The target is an LRRCT domain-containing protein from Araneoidea spiders, possibly just one domain of it: MPLLQTVGLRENQIVTIPATAFDENFSKLKYLMLEGNPLMCDCRLYWLLKNKPERLTGTCDTPWVYKGLELNDFKTDNLVCPLP

The starting binder is an antibody Fv, numbered sequentially along each chain: VH: EVQLQESGPSLVKPSQTLSLTCSVTGDSSSMDDLSWIRKFPGNKLEYMGYISDDGETYYHPSLKSRISITRDTSKNQHYLQLSSVTTEDTATYYCANIHKNYWGEGTLVTVSA VL: DIVLTQSPATLSVTPGDSVSLSCRASQSVQFILHWYQQKSHESPRLLIKYADIRNSGIPSRFSGSGSGTDFTLSINSVETEDFGMYFCQQIGTNSITFGGGTKLEIK

The site comprises target residues Trp64, Val65, Tyr66, Asp73, Asp77 and Asn78 in helices, and Lys67, Leu69 and Lys75 in loops. All structures and binding effects here are computed, not measured, and may be mistaken. Each round alters the best design so far, called the incumbent.

Q: Could heavy-chain H99N with light-chain Y50R and I91V weaken the interaction with the target?

A: Yes, it likely weakens it greatly. In the incumbent, heavy-chain His99 (CDR-H3) hydrogen-bonds to the backbone of target Trp64 and rests against Trp64 and Lys67. Light-chain Tyr50 (CDR-L2) touches target Leu69 and bonds through backbone to Lys75, while light-chain Ile91 (CDR-L3) meets target Val65. The variant has no reliable pose, and the blame cannot be assigned to one substitution.

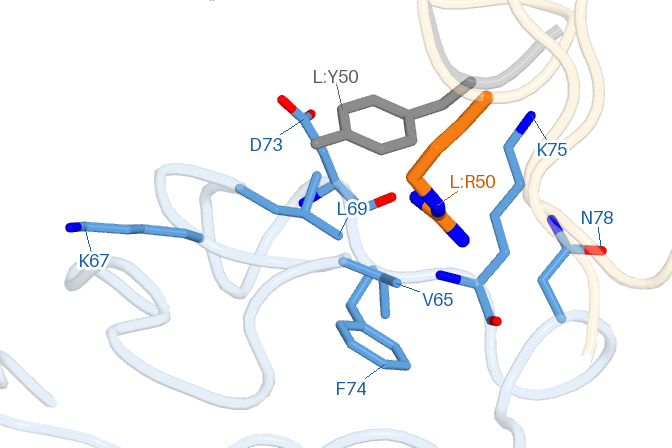
Light-chain Y50R, laid onto the earlier pose near target Leu69, Asp73 and Lys75, with the old side chain gray, the new one orange and target residues blue. These views use one predicted model apiece and draw its polar contacts as dashes; some don't hold up in repeat predictions, and the text doesn't count them.

Q: Is binding impaired by light-chain Q30N and I32W?

A: No, it is predicted to be preserved. In CDR-L1, Gln30 only grazes target Asp77 and Asn78, and the shorter Asn makes no lasting contact. Ile32 lies against target Val65 and Tyr66, whereas Trp keeps only Tyr66 but adds a hydrogen bond to it. Gain and loss may cancel, and the incumbent stays.

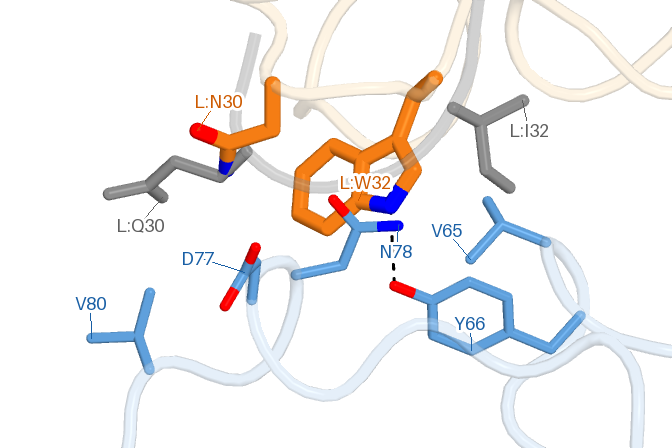
Light-chain I32W and Q30N with target Val65, Tyr66, Asp77 and Asn78.

Q: Assume heavy-chain H99Q were introduced. Is binding predicted to drop?

A: Yes, steeply. Gln can form hydrogen bonds, but it is more flexible than His and has no ring to lay against target Trp64 and Lys67. No dependable pose emerges, which suggests that polar groups alone are not enough here. His99 is kept.

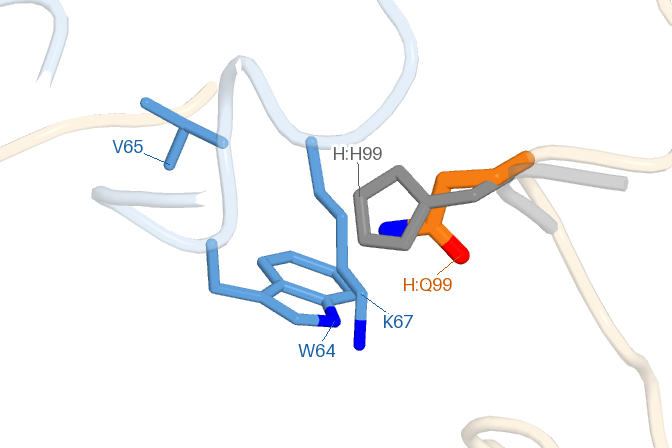
Heavy-chain H99Q with target Trp64, Val65 and Lys67.

Q: Comment on whether light-chain Y50G with I53Y favours or disfavours binding.

A: The pair is predicted to disfavour it strongly. Gly removes the ring that covers target Leu69, and Tyr puts a larger group where Ile53 meets target Asp73. Either a cavity or crowding in CDR-L2 could explain why the model finds no convincing pose. Both substitutions are discarded.

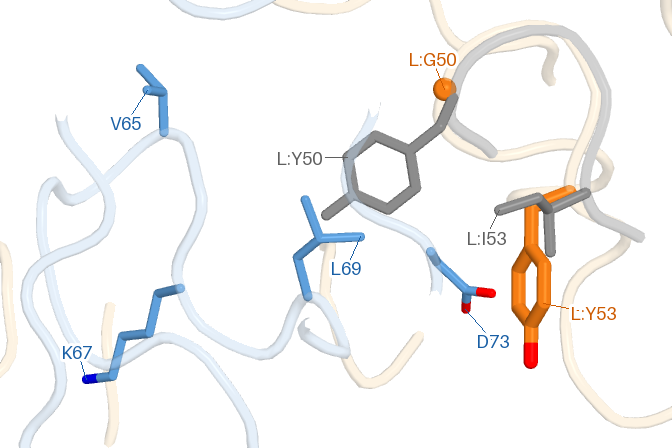
Light-chain Y50G and I53Y, laid onto the earlier pose near target Leu69 and Asp73.

Q: Could light-chain F31Y weaken the interaction?

A: Unlikely; it should stay similar. Phe31 in CDR-L1 sits against target Tyr66 and Asn78, while Tyr lies against Leu69 and Lys75 instead. Both keep a backbone hydrogen bond to target Asn78. The ring seems to trade one surface for a comparable one, and Phe remains in the incumbent.

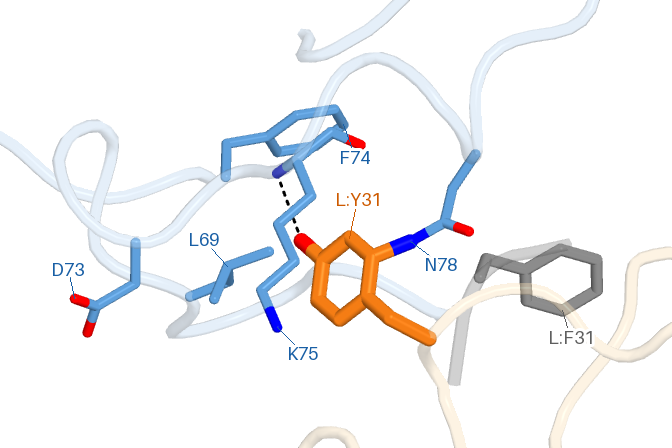
Light-chain F31Y with target Leu69, Lys75 and Asn78, the old binder laid onto the new pose.

Q: Is binding impaired by heavy-chain H99L with light-chain G92V?

A: No, the model has it holding steady. Leu99 loses the hydrogen bond made by His and only brushes target Trp64 and Lys67. In CDR-L3, Val92 gives up the faint contact of Gly with target Val65. Light-chain Ile96 also leaves target Trp64, while light-chain Gln30 gains a hydrogen bond to target Tyr66.

So the His99 bond is dispensable in this combination, though the contacts do not explain why Leu fares better than Gln. Neither substitution is adopted.

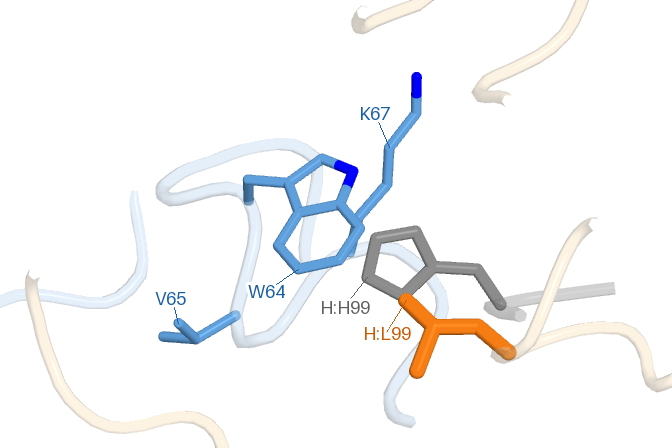
Heavy-chain H99L with target Trp64, Val65 and Lys67.

Q: Assume heavy-chain Y50F were introduced. Is binding predicted to drop?

A: Yes, sharply. Tyr50 in CDR-H2 presses against target Trp64, and Phe lacks only its hydroxyl, yet the variant has no trustworthy pose. The hydroxyl makes no evident hydrogen bond to the target, so the contacts leave the loss unexplained. Tyr stays.

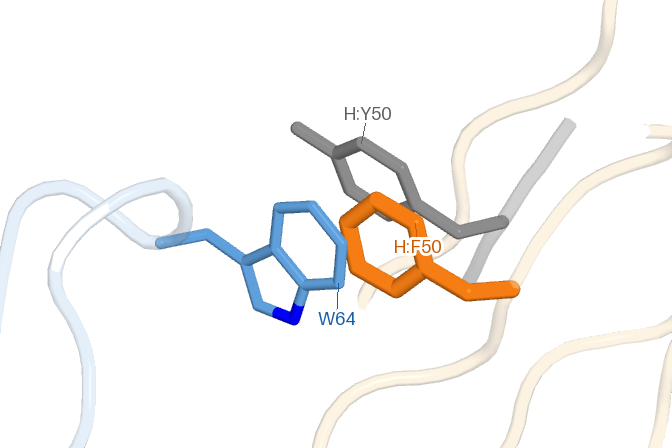
Heavy-chain Y50F with target Trp64.

Q: Does heavy-chain S35Y with light-chain A51P favour or disfavour binding?

A: It is expected to disfavour it heavily. Ser35 in CDR-H1 lies just within reach of target Trp64, and Ala51 in CDR-L2 has no regular target contact. Tyr may crowd the space around the tryptophan, or Pro may distort its loop. With no reliable pose the causes cannot be separated, and both are dropped.

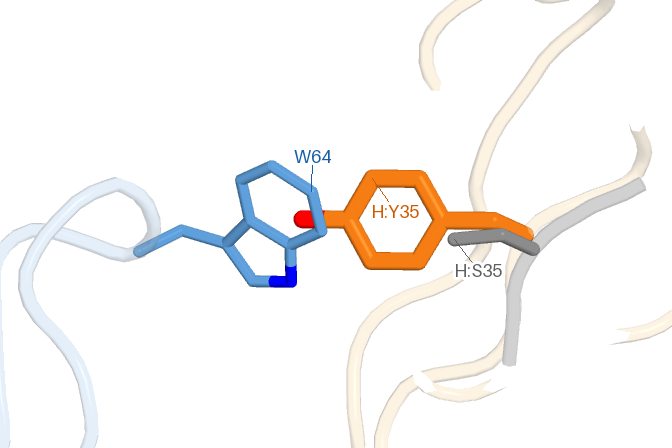
Heavy-chain S35Y, laid onto the earlier pose near target Trp64.

Q: Could heavy-chain D33W weaken the interaction?

A: Yes, it likely weakens it severely. Asp33 in CDR-H1 nestles against target Trp64 and Lys67, hydrogen-bonding to the first and forming a salt bridge with the second. Trp removes the charge and adds considerable bulk, which plausibly explains why no credible pose is found. Asp33 is retained.

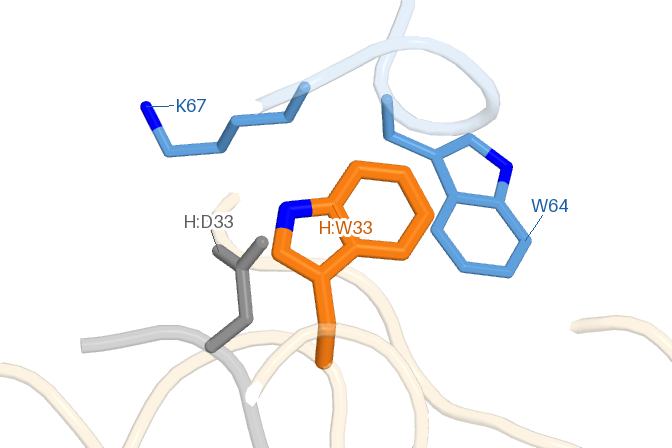
Heavy-chain D33W with target Trp64 and Lys67.

Q: Is binding impaired by heavy-chain Y50I with light-chain F31S and I96R?

A: Yes, it is predicted to be impaired. Heavy-chain Tyr50 and light-chain Ile96 (CDR-L3) both flank target Trp64; one loses its ring and the other becomes charged. Ser31 also removes the ring that meets target Tyr66 and Asn78. The pose is uncertain, any of the three could be responsible, and none is kept.

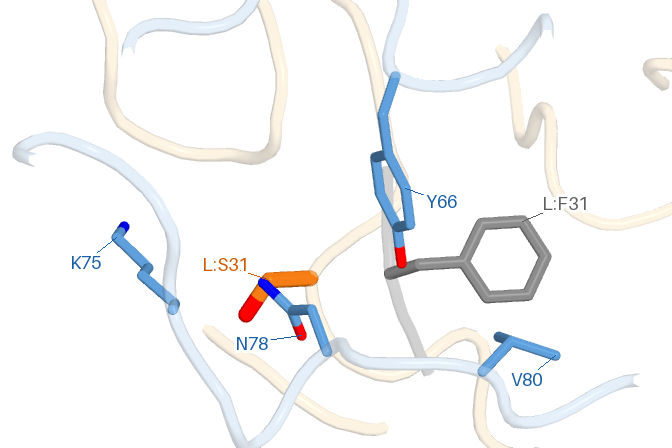
Light-chain F31S, laid onto the earlier pose near target Tyr66 and Asn78.

Q: Assume light-chain N94R were introduced. Is binding predicted to drop?

A: No, it is predicted to rise. At this stage neither Asn nor Arg at this CDR-L3 position touches the target consistently. Light-chain Gln30 gains a hydrogen bond to target Tyr66, but that bond also appeared in an earlier round without benefit, so the contacts do not fully explain the gain. This variant becomes the incumbent.

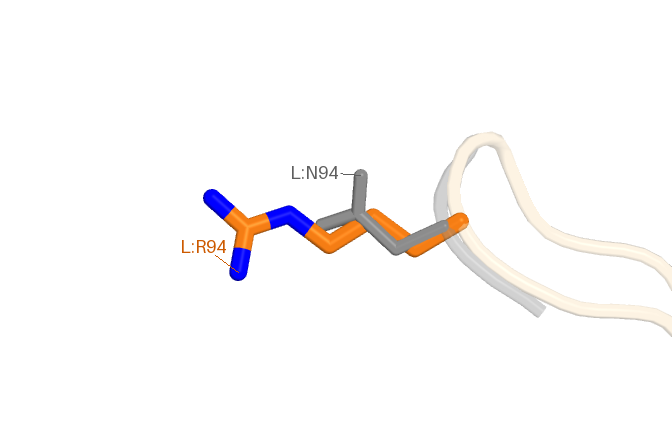
Light-chain N94R, with no target residue near enough to be drawn.

Q: Comment on whether light-chain F31K with G92H favours or disfavours binding.

A: The pair is predicted to favour it. In the current incumbent, Phe31 touches target Tyr66, Leu69, Phe74 and Lys75, whereas Lys forms a salt bridge with target Asp77. His92, like Gly, merely skims target Val65.

The pose shifts. Light-chain Tyr50 gains contact with target Val65 and Tyr66 but loses its bond to Lys75. The light-chain Gln30 bond disappears, heavy-chain Ile98 leaves target Trp64, and light-chain Asp52 comes near the like-charged target Asp77. The new salt bridge is a plausible source of the gain, although Lys31 is not tested alone. Both substitutions are carried forward.

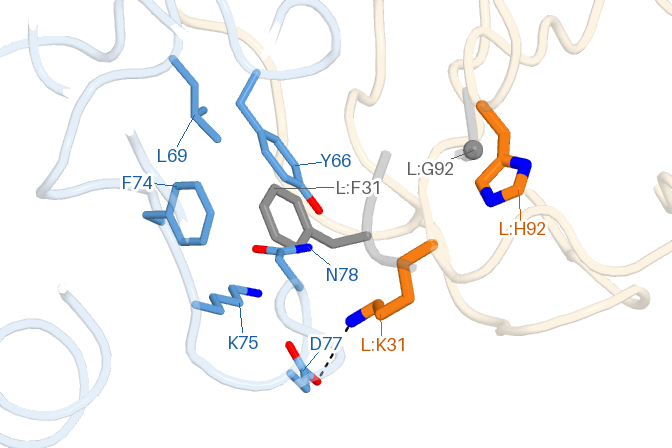
Light-chain F31K and G92H with target Tyr66, Leu69, Lys75 and Asp77.

Q: Could heavy-chain D53H weaken the interaction?

A: Unlikely; it should stay about level. Asp53 in CDR-H2 forms a salt bridge with target Lys67, which His scarcely reaches. Heavy-chain Asp33 also loses its bonds to target Trp64 and Lys67. The contacts do not explain why these losses cost so little. The incumbent stands.

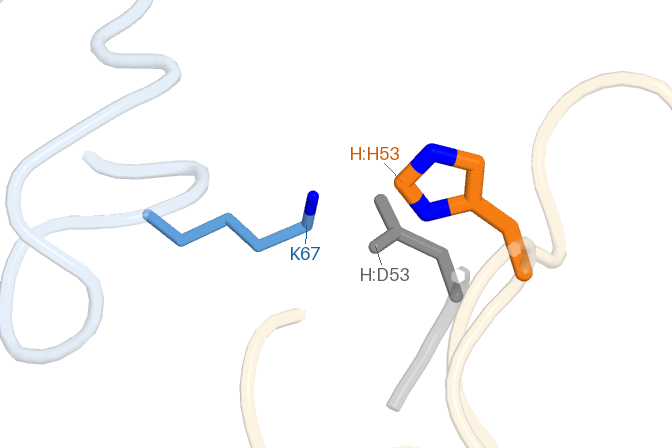
Heavy-chain D53H with target Lys67.

Q: Is binding impaired by heavy-chain M31R, Y58H and I98V?

A: Not at all; it is predicted to be enhanced. None of the three old residues holds a steady target contact in the incumbent. Arg31 in CDR-H1 now makes a backbone hydrogen bond with target Lys67, and Val98 in CDR-H3 settles against target Trp64. His58 in CDR-H2 stays clear of the target. Either new contact may help, and all three substitutions join the incumbent.

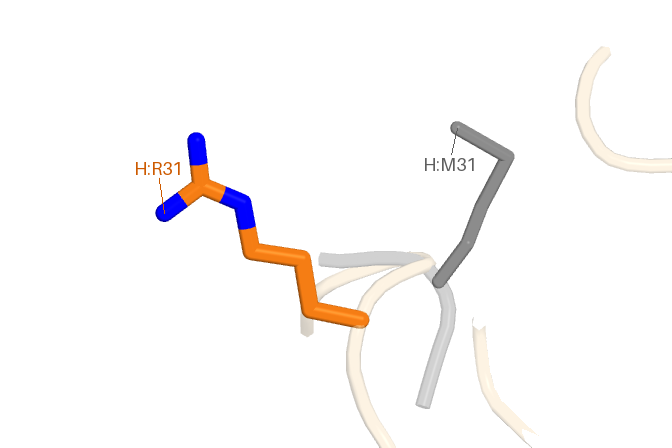
Heavy-chain M31R, with no target residue near enough to be drawn.

Q: Assume heavy-chain D53T were introduced. Is binding predicted to drop?

A: No, it is predicted to stay level. The neutral Thr gives up the salt bridge and hardly meets target Lys67. Together with the His result, this suggests that the bridge adds little, perhaps because an exposed ion pair competes with water. Asp53 stays.

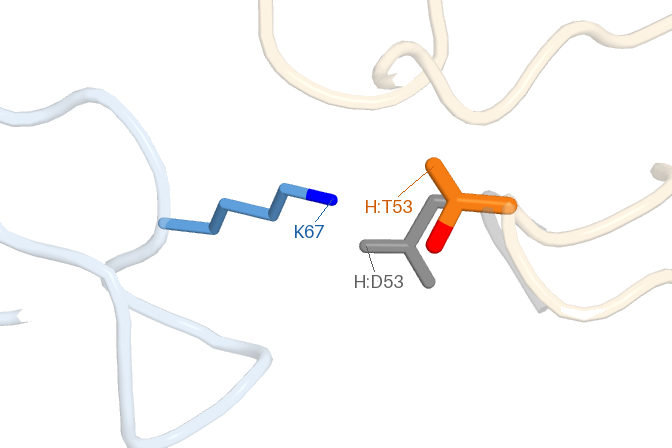
Heavy-chain D53T with target Lys67.

The best design overall carries heavy-chain M31R, Y58H and I98V and light-chain F31K, G92H and N94R: VH: EVQLQESGPSLVKPSQTLSLTCSVTGDSSSRDDLSWIRKFPGNKLEYMGYISDDGETHYHPSLKSRISITRDTSKNQHYLQLSSVTTEDTATYYCANVHKNYWGEGTLVTVSA VL: DIVLTQSPATLSVTPGDSVSLSCRASQSVQKILHWYQQKSHESPRLLIKYADIRNSGIPSRFSGSGSGTDFTLSINSVETEDFGMYFCQQIHTRSITFGGGTKLEIK

It is predicted to bind far better than the start, with moderate confidence in the modelled interface. In this complex light-chain Arg94 does reach target Trp64, and light-chain framework Lys49 touches target Leu69 and forms a salt bridge with Asp73.

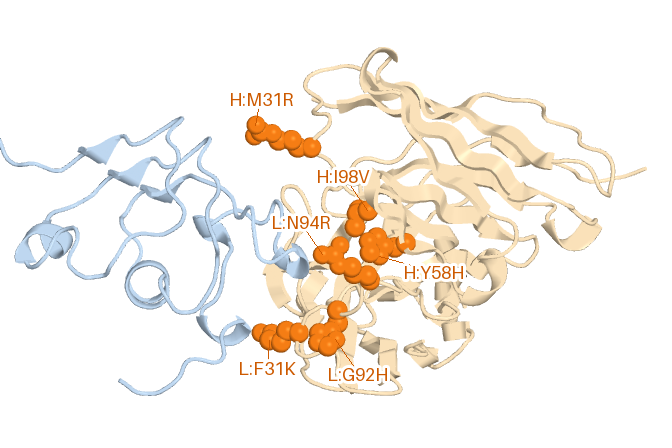
The whole final complex, with the target pale blue, the binder pale orange and side chains that differ from the start as orange spheres.

The predictions favour a binder that surrounds target Trp64 and pairs an acid with Lys67. On the heavy chain, that means a small acidic residue at 33, Tyr at 50 and preferably His at 99, while position 53 tolerates losing its charge. Aliphatic side chains at heavy-chain 98 and light-chain 96 complete the packing around the tryptophan.

On the light chain, the favoured design covers target Val65, Tyr66 and Leu69 with Tyr50 and the hydrophobic Ile32, and has Arg at 94. It also matches charges, with light-chain Lys31, Lys49 and Asp52 facing target Asp77, Asp73 and Lys75 respectively.

The predictions argue against Trp at heavy-chain 33, and against even the conservative-looking Phe at heavy-chain 50 or Gln at heavy-chain 99. Replacing light-chain Tyr50 or enlarging heavy-chain Ser35 also looks risky, though that evidence comes only from combined substitutions.